A flat, mostly greasy protein surface with a few charges at its rim poses a familiar problem in recognition: nonpolar side chains must fill the shallow hollows, while every polar group placed nearby must find a partner or pay for its lost water. The target here, the toxin component of a toxin-antitoxin system (PIN family, from the Terrabacteria group), presents such a site. Leucines and a valine on its helices form the nonpolar floor, a polar loop lies on one side, and a second loop carries exposed backbone and an arginine. The binder was a nanobody, a single antibody domain that reaches its target through three loops (CDR1 to CDR3) and, in this case, part of its framework. Every structure, gain, loss or absence of effect described below was estimated by computation, not measured.

Target sequence: MRVLIDTNILISALLFPSSVPARALLRAVSEDELVLCDQNIAELREVLRRKAPARLPAAEALLAELSYELIPAVVNTQKTIRDEKDQPILNAAVLYEVDAVVTGDKDFLSLGLARPRCLTAAQYLRKEW

Starting nanobody, the first baseline: EVQLVESGGGLVQAGESLRLSCAASGSISNSYAAGWYRQPPGKQREGVAAIFANGNPIYAESVKGRFAISKANAKNTVYLQMNSLRPEDTAVYYCKVDVGDSSYWGQGTQVTVSS

Folding the sequences together gives this model.
């Protein structure tokens, strides 16, 4: 399974090694194929630089140790779409045939998509998806 | 269940245009996403273009500005207009439609672009 982990799950996993998000990240690396979007990594760096700069070097070191496929965010060509911050990530997941997106975003979780399937970290860990 | 049949492929020269069609056996008006994927010779299948239910199109960087995806719900058909074709666009092109919890694929249509 190719599993994309969003920004907030990734931040939680790196900052809190015993957390449910951290276990989801470990499973994606060890049992599946971890996929990260360049937009998610950039957002992680920006959040840490502003809110927890002392944690940024450790997060960068952990990112450097992760084995993952990097995919580019896919922006829309039309400008009339409302300000949807996560749309480029969803676009990338569709175009690059990601199997699952691990996210806490209720808007994504409520979409009911066949592929990618949007899951919480807890749902991903349960293997019932 | 939905069956998809692609058409419109063929042999063309670089710089020419082709229009691919994907006819569905059932309604695609409730599809979450429909799209075109291609498998170049000796390579993995790659995404080309997709269109969401709200009409929002997306494109791989390699085809932006040259290809246009559209969906005609009344005809249960997805189209790919391919302009300014290049030899690297040579591939088998597959249509995909996502409906409910299922994804459906067509059999593919060959596109060959000669220099």
């Amino acid at each position: 399974m190719r599993v994309l982990i969003d920004t907030n799950i990734l931040i939680s996993a790196l900052l809190f090694p015993s957390s449910v998000p951290a276990r989801a990240l470990l499973r994606a690396v060890s049992e599946d194929e971890l996929v990260l979007c360049d937009q998610n990594i950039a957002e992680l760096r920006e959040v840490l630089r502003r809110k927890a700069p002392a944690r940024l070097p450790a997060a960068e070191a952990l990112l450097a140790e992760l084995s993952y496929e990097l995919i580019p965010a896919v922006v829309n060509t039309q400008k009339t779409i409302r300000d949807e911050k996560d749309q480029p990530i969803l676009n990338a997941a569709v175009l690059y045939e990601v199997d699952a997106v691990v996210t806490g975003d209720k808007d994504f979780l409520s979409l009911g998509l066949a592929r990618p399937r949007c899951l919480t970290a807890a749902q991903y860990l349960r293997k019932e998806w | 269940e939905v069956q998809l049949v692609e058409s419109g492929g063929g042999l063309v020269q670089a710089g020419e245009s082709l229009r691919l069609s994907c006819a569905a056996s059932g309604s695609i008006s409730n599809s979450y996403a429909a799209g075109w994927y291609r498998q170049p010779p000796g390579k993995q299948r790659e995404g080309v273009a997709a269109i969401f239910a709200n009409g929002n199109p997306i494109y791989a960087e390699s085809v932006k500005g040259r290809f246009a995806i559209s969906k005609a719900n009344a005809k249960n058909t997805v189209y790919l207009q391919m302009n300014s074709l290049r030899p690297e666009d040579t591939a088998v092109y597959y249509c995909k439609v996502d409906v409910g919890d299922s994804s459906y694929w067509g059999q593919g249509t060959q596109v060959t672009v000669s220099s």

Residues are numbered sequentially along each chain, not by an antibody scheme. In the starting model, the binder's Tyr32 (CDR1) lay against the target's Leu113, Phe52 (CDR2) against Val94, and Ile58 (CDR2) against Asn91 and Leu95. The framework residue Arg45 formed a salt bridge with the target's Glu97.

The first variant carried the mutation S103Y in CDR3. Ser103 had made only marginal contact with the target's Arg115. Variant S103Y, judged against the target: a large gain in predicted affinity. Tyr103 lay against Ala114 and Arg115, and the binder's Asp98 now met Leu113 and Ala114, with a side-chain hydrogen bond to the backbone of Ala114. A broad aromatic ring probably covered surface that the small serine left open. S103Y was carried into the baseline.

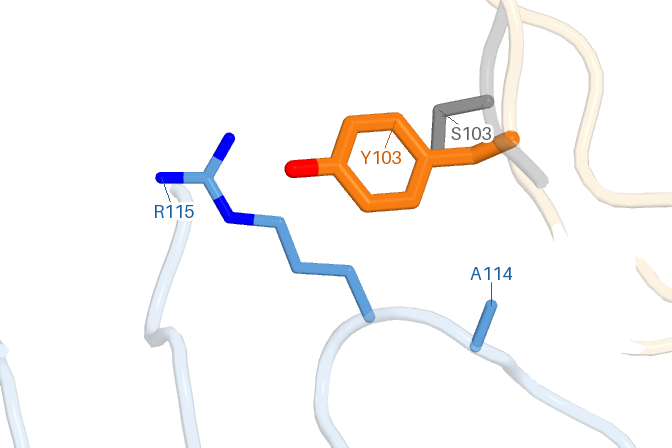
Close-up of S103Y, with the old side chain gray, the new one orange and the target's Ala114 and Arg115 blue. Dashes in these pictures mark polar contacts in a single prediction; the text goes by what most predictions agree on, which may be fewer bonds.

The next variant paired F52G in CDR2 with D101F in CDR3. Phe52 had rested on the target's Leu90 and Val94; Asp101 had only grazed Ala114. Under the F52G/D101F variant, interaction with the target was predicted to be disfavoured. Gly52 made no lasting contact, Phe101 gained little, and Asp98 lost its contacts with Leu113 and Ala114. Glycine has no side chain to cover a nonpolar floor, a likely part of the cost, though the pair cannot be separated. The baseline stood.

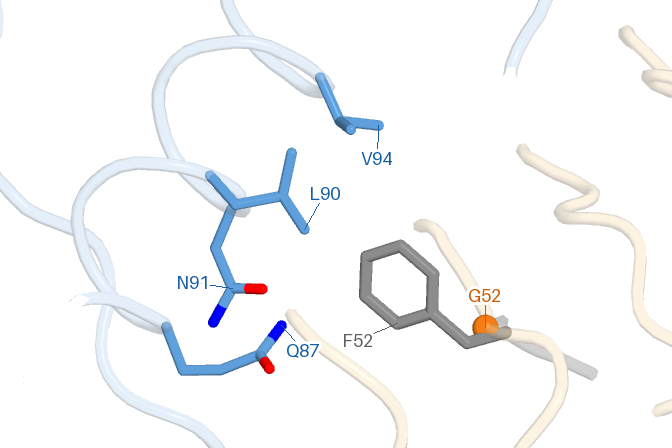
Close-up of F52G, with the target's Gln87, Leu90, Asn91 and Val94.

P57T changed a CDR2 proline that had brushed the target's Thr77 and Gln78. Predicted outcome of P57T: it destabilized the complex with the target. The backbone of Thr57 gained hydrogen bonds to Thr77, but Phe52 lost Leu90 and Asp98 lost its packing on Ala114. The new bonds perhaps came at the expense of nonpolar contact elsewhere. The mutation was dropped.

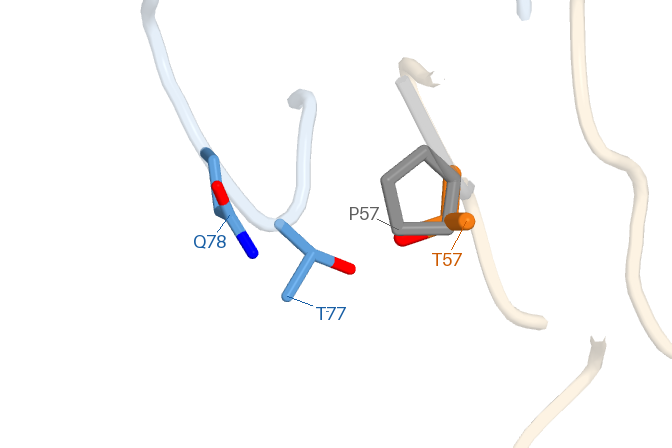
Close-up of P57T, with the target's Thr77 and Gln78.

F52Y/Y103K altered two aromatic residues: Phe52, seated on the target's Leu90 and Val94, and Tyr103, seated on Ala114 and Arg115. It seemed that F52Y/Y103K, when placed in the baseline, was unfavorable to predicted binding. Tyr52 formed a hydrogen bond with Asn91 but lost Leu90, while Lys103 sat near Arg115, a charge of the same sign. That repulsion is a plausible contributor, but neither mutation was tested alone here. The baseline was kept.

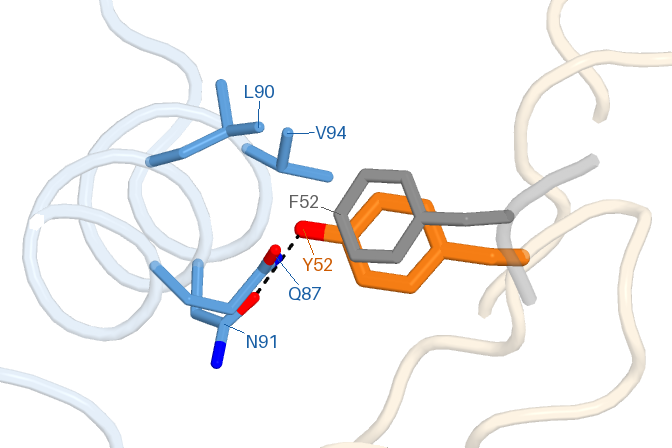
Close-up of F52Y, with the target's Gln87, Leu90, Asn91 and Val94.

I58R/D98L exchanged a nonpolar residue for a charged one and a charged residue for a nonpolar one. Ile58 had covered the target's Asn91 and Leu95; Asp98 had touched Leu113 and Ala114, with side-chain hydrogen bonds to the backbone of Ala114 and Arg115. Bottom line on I58R/D98L: much poorer predicted binding. The model offered no reliable placement for either new residue. Arginine's charge was probably costly beside Leu95, and leucine cannot replace aspartate's hydrogen bonds. Neither mutation was retained.

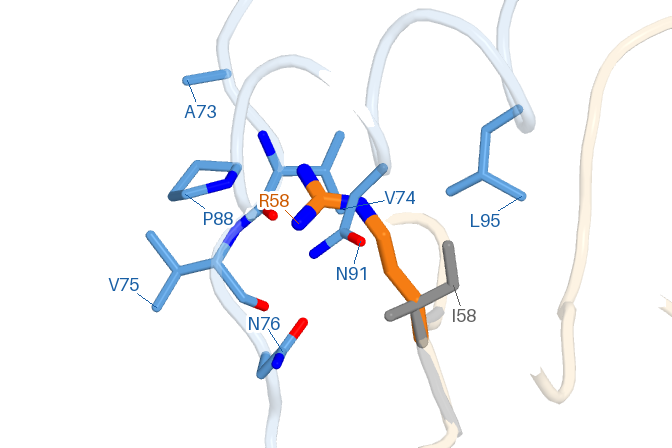
Close-up of I58R, the variant laid onto the earlier design's pose, with the target's Ala73, Val74, Val75, Asn76, Pro88, Asn91 and Leu95.

D98N/S102W replaced the same Asp98, with its contacts to Leu113, Ala114 and Arg115, and Ser102, which had scarcely met Ala114. Variant D98N/S102W, judged against the target: a loss in predicted affinity. Asn98 kept a hydrogen bond to the backbone of Arg115 but lost Ala114 and Leu113, and Trp102 added almost nothing. Tyr32 gained backbone hydrogen bonds and Lys96 a salt bridge with Glu97, evidently without compensating. Loss of aspartate's charge may have mattered, though Trp102 clouds the point. The baseline did not change.

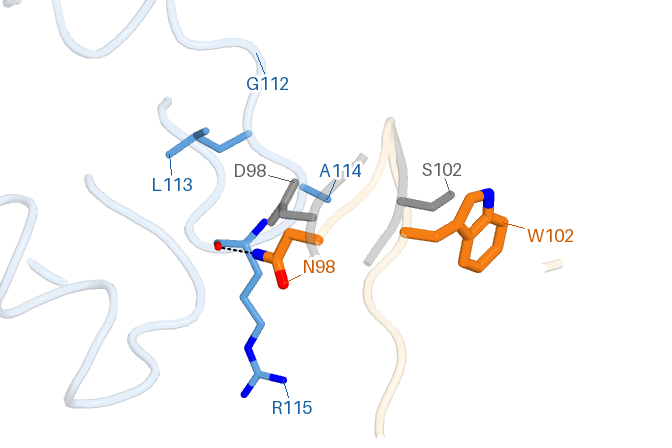
Close-up of D98N and S102W, with the target's Gly112, Leu113, Ala114 and Arg115.

D98P tested that position by itself, removing the aspartate side chain that reached Leu113, Ala114 and Arg115. Under the D98P variant, interaction with the target was predicted to be strongly disfavoured. Pro98 held no lasting contact, and Tyr103 lost its hold on Ala114, although Lys96 paired with Glu97. Proline's side chain cannot form hydrogen bonds, which probably explains part of the damage. Asp98 remained.

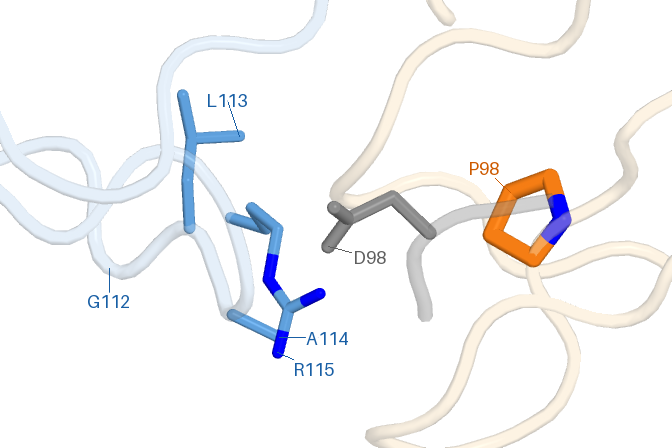
Close-up of D98P, with the target's Gly112, Leu113, Ala114 and Arg115.

D98S/D101A shortened two CDR3 side chains: Asp98, bonded to the backbone of Ala114 and Arg115, and Asp101, which had little more than grazed Ala114. Predicted outcome of D98S/D101A: it strongly destabilized the complex with the target. No dependable pose emerged, so there are no new contacts to interpret. Serine is polar but smaller and uncharged, perhaps too little to replace aspartate. Both mutations were discarded.

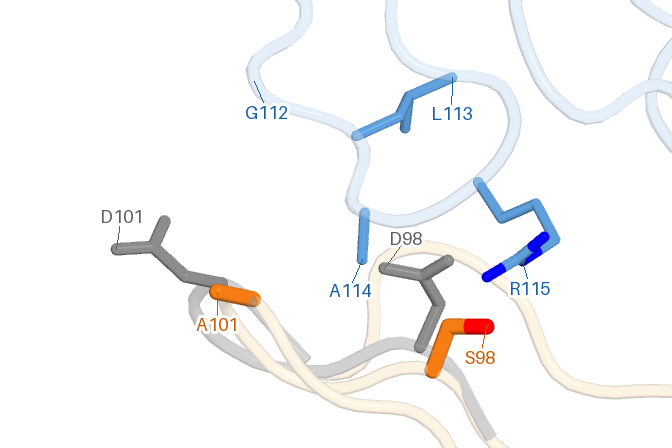
Close-up of D98S and D101A, with the target's Gly112, Leu113, Ala114 and Arg115.

A33W/I58R enlarged Ala33 in CDR1, which had made slight contact with Leu113, and replaced Ile58, which lay on Asn91 and Leu95. It seemed that A33W/I58R, when placed in the baseline, was highly unfavorable to predicted binding. Neither new side chain could be placed with confidence. Arginine's charge at a nonpolar contact is one likely cause; tryptophan's bulk is another. The baseline was unaltered.

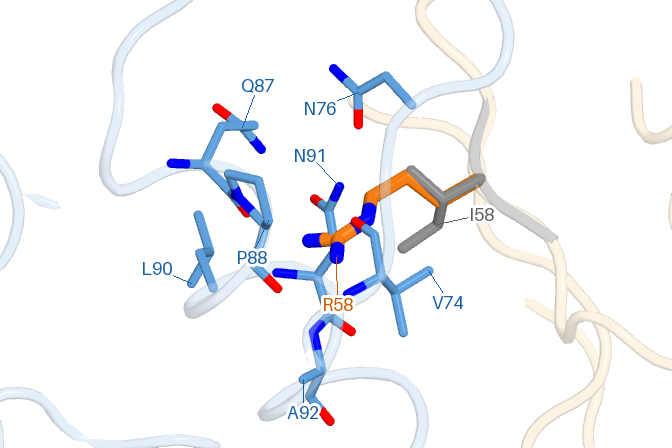
Close-up of I58R, the variant laid onto the earlier design's pose, with the target's Val74, Asn76, Gln87, Pro88, Leu90, Asn91 and Ala92.

I58H/G100T placed a polar ring where Ile58 had met Asn91 and Leu95, and a larger residue where Gly100 had come close to Gly112. Bottom line on I58H/G100T: much poorer predicted binding. The modelled pose was again unreliable. Histidine is more polar than isoleucine and so a probable poor match for Leu95, but G100T may have shared the blame. Both were rejected.

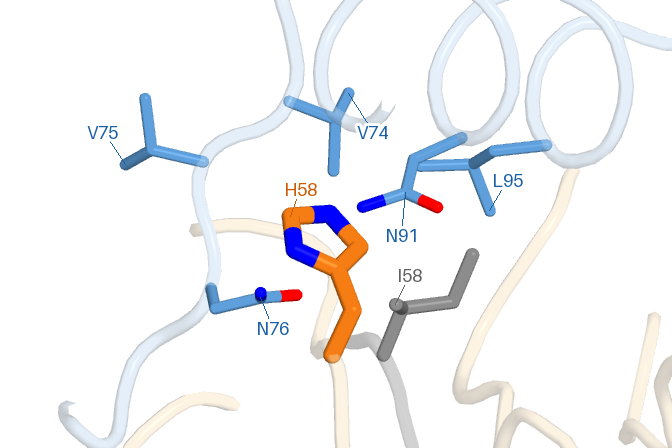
Close-up of I58H, with the target's Val74, Val75, Asn76, Asn91 and Leu95.

K96R/Y103P altered two CDR3 residues near the target's Arg115: Lys96, in glancing contact with it, and Tyr103, which covered it along with Ala114. Variant K96R/Y103P, judged against the target: a loss in predicted affinity. Arg96 lay against Arg115 despite the like charge, Pro103 made no lasting contact, and Asp98 lost Leu113 and its backbone hydrogen bonds. Removing the aromatic ring and retaining a positive charge were both plausible costs. The baseline held.

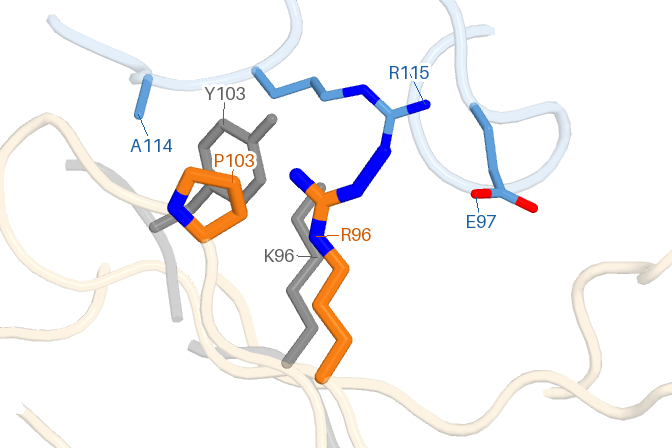
Close-up of K96R and Y103P, with the target's Glu97, Ala114 and Arg115.

N56Q/V99L lengthened Asn56 in CDR2, which had lightly touched the target's Asn76 and Gln78, and enlarged Val99 in CDR3, which had no steady contact. Under the N56Q/V99L variant, interaction with the target was predicted to be favoured. Gln56 formed a hydrogen bond with Asn76; Leu99 still touched nothing steadily. Glutamine's extra length may have helped it reach the polar loop, but the contribution of V99L is unresolved. Both mutations entered the baseline.

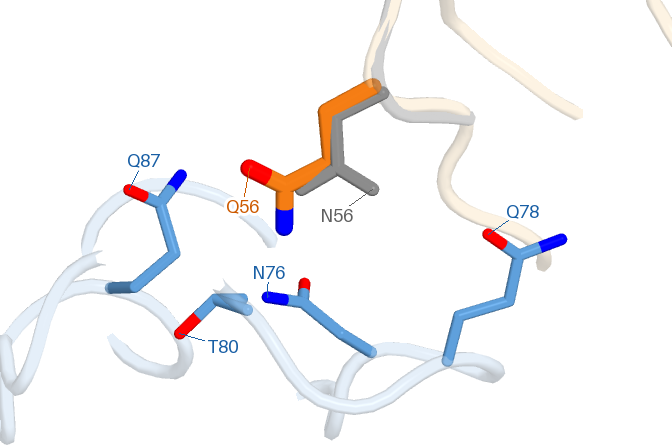
Close-up of N56Q, with the target's Asn76, Gln78, Thr80 and Gln87.

F52W replaced Phe52, which lay on Leu90 and Val94, with a larger aromatic. Predicted outcome of F52W: it destabilized the complex with the target. Trp52 kept both contacts and added a hydrogen bond to Asn91, while Tyr32 lost Leu111 and Gly112 and Arg45 lost packing on Glu97. The local contacts alone do not explain the decline; tryptophan's size may have disturbed the fit elsewhere. Phe52 stayed.

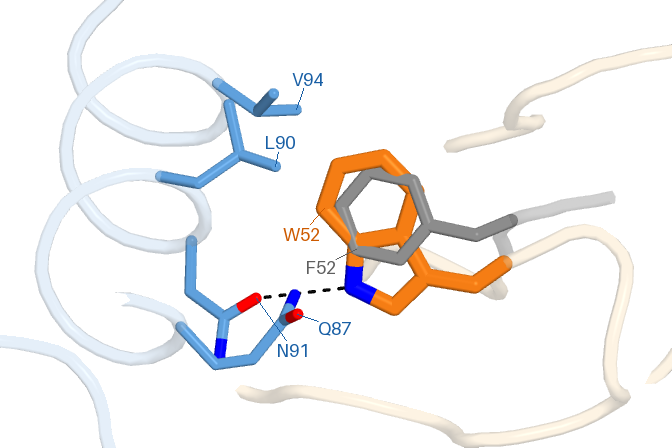
Close-up of F52W, with the target's Gln87, Leu90, Asn91 and Val94.

D98E/G100Q lengthened Asp98, which contacted Leu113 and Ala114 and bonded to the backbone of Ala114 and Arg115, and gave a side chain to Gly100, which had skimmed Gly112, Leu113 and Ala114. It seemed that D98E/G100Q, when placed in the baseline, was unfavorable to predicted binding. Glu98 preserved the charge and both backbone hydrogen bonds but lost its packing on Ala114. Charge alone was therefore not enough; added length may have been unwelcome at either position. Neither mutation was adopted.

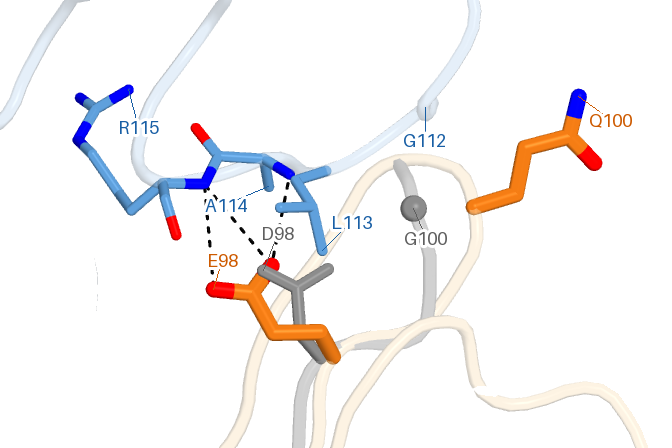
Close-up of D98E and G100Q, with the target's Gly112, Leu113, Ala114 and Arg115.

K96E/S102G reversed the charge of Lys96, which had sat near the like-charged Arg115, and removed the side chain of Ser102, which had barely met Ala114. Bottom line on K96E/S102G: improved predicted binding. Glu96 formed a salt bridge with Arg115, and the binder's Tyr37 gained a hydrogen bond to the same arginine. Replacing like charges with opposite ones is the likeliest reason, though S102G was not isolated. Both mutations joined the baseline.

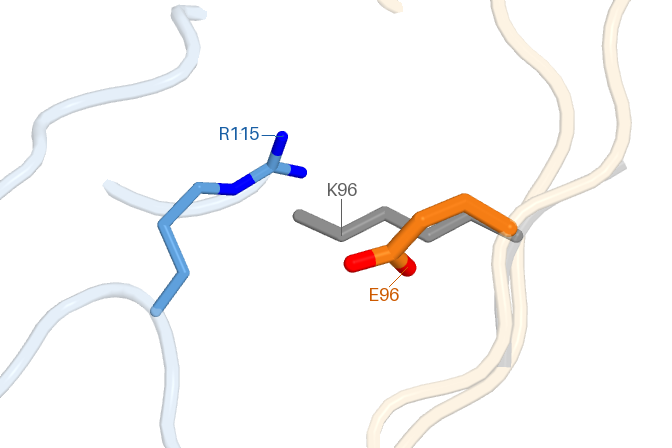
Close-up of K96E, with the target's Arg115.

Y32R replaced the CDR1 tyrosine that lay across Leu111, Gly112 and Leu113. Variant Y32R, judged against the target: a large loss in predicted affinity. No trustworthy pose was obtained. Arginine's charge was probably a poor exchange for an aromatic ring beside two leucines. Tyr32 was retained.

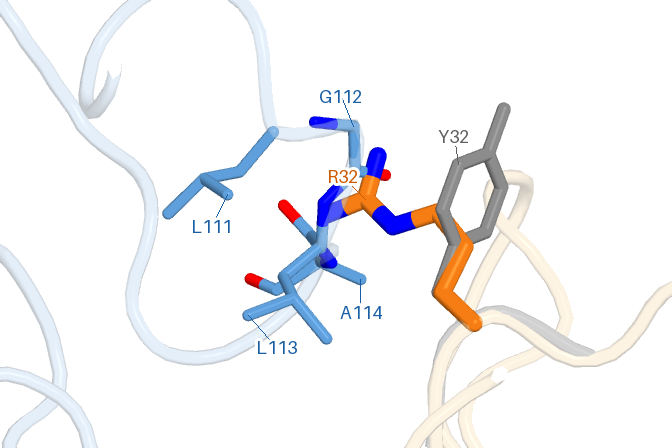
Close-up of Y32R, the variant laid onto the earlier design's pose, with the target's Leu111, Gly112, Leu113 and Ala114.

E96K/G100R restored lysine in place of Glu96, the partner of Arg115, and put a long charged side chain at Gly100, which had skimmed Gly112, Leu113 and Ala114. Under the E96K/G100R variant, interaction with the target was predicted to be strongly disfavoured. Lys96 scarcely touched Arg115, Arg100 found no steady contact, and Tyr37 lost its hydrogen bond to Arg115. Two added positive charges near that arginine probably worked against binding, but their shares cannot be divided. The baseline was unchanged.

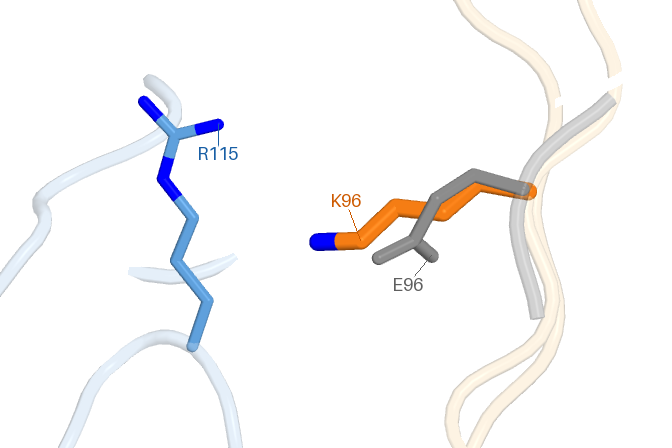
Close-up of E96K, with the target's Arg115.

The best design was therefore the one reached with K96E/S102G, which also carried S103Y, N56Q and V99L. It was predicted to bind far better than the starting nanobody, through a confidently modelled interface.

Final sequence: EVQLVESGGGLVQAGESLRLSCAASGSISNSYAAGWYRQPPGKQREGVAAIFANGQPIYAESVKGRFAISKANAKNTVYLQMNSLRPEDTAVYYCEVDLGDGYYWGQGTQVTVSS

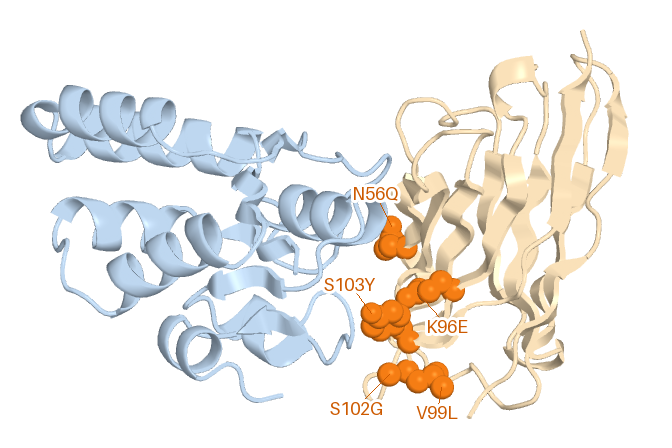
The whole final complex, target pale blue and binder pale orange, with the side chains that differ from the start as orange spheres.

What this target wants from a binder, so far as the predictions show, is nonpolar cover at the center and exact polar pairing at the edge. They favor Phe52 over Leu90 and Val94: tryptophan alone was worse there, as were glycine and tyrosine in combinations. They favor Ile58 beside Asn91 and Leu95, since every variant with arginine or histidine there fell sharply, always with a second mutation present. Tyrosine suits position 32, against Leu111 and Leu113, where arginine alone was very costly, and position 103, where it alone brought a large gain over serine.

At position 98 the predictions favor aspartate, whose side chain bonds to the backbone of Ala114 and Arg115. Proline alone was severely damaging; asparagine, serine, leucine and glutamate all accompanied losses in paired variants. Near Arg115, a negative charge at position 96 looks preferable to a positive one, with the doubt that its partners were never separated. Gln56 may help at the polar loop, but its bond to Asn76 is not among the final model's steady contacts. Pro57 is best left alone, and so, more tentatively, is Gly100, whose replacements appeared only in losing pairs. Above all, the predictions advise against charge on the leucine-rich surface, and against trading established contacts for a single new hydrogen bond.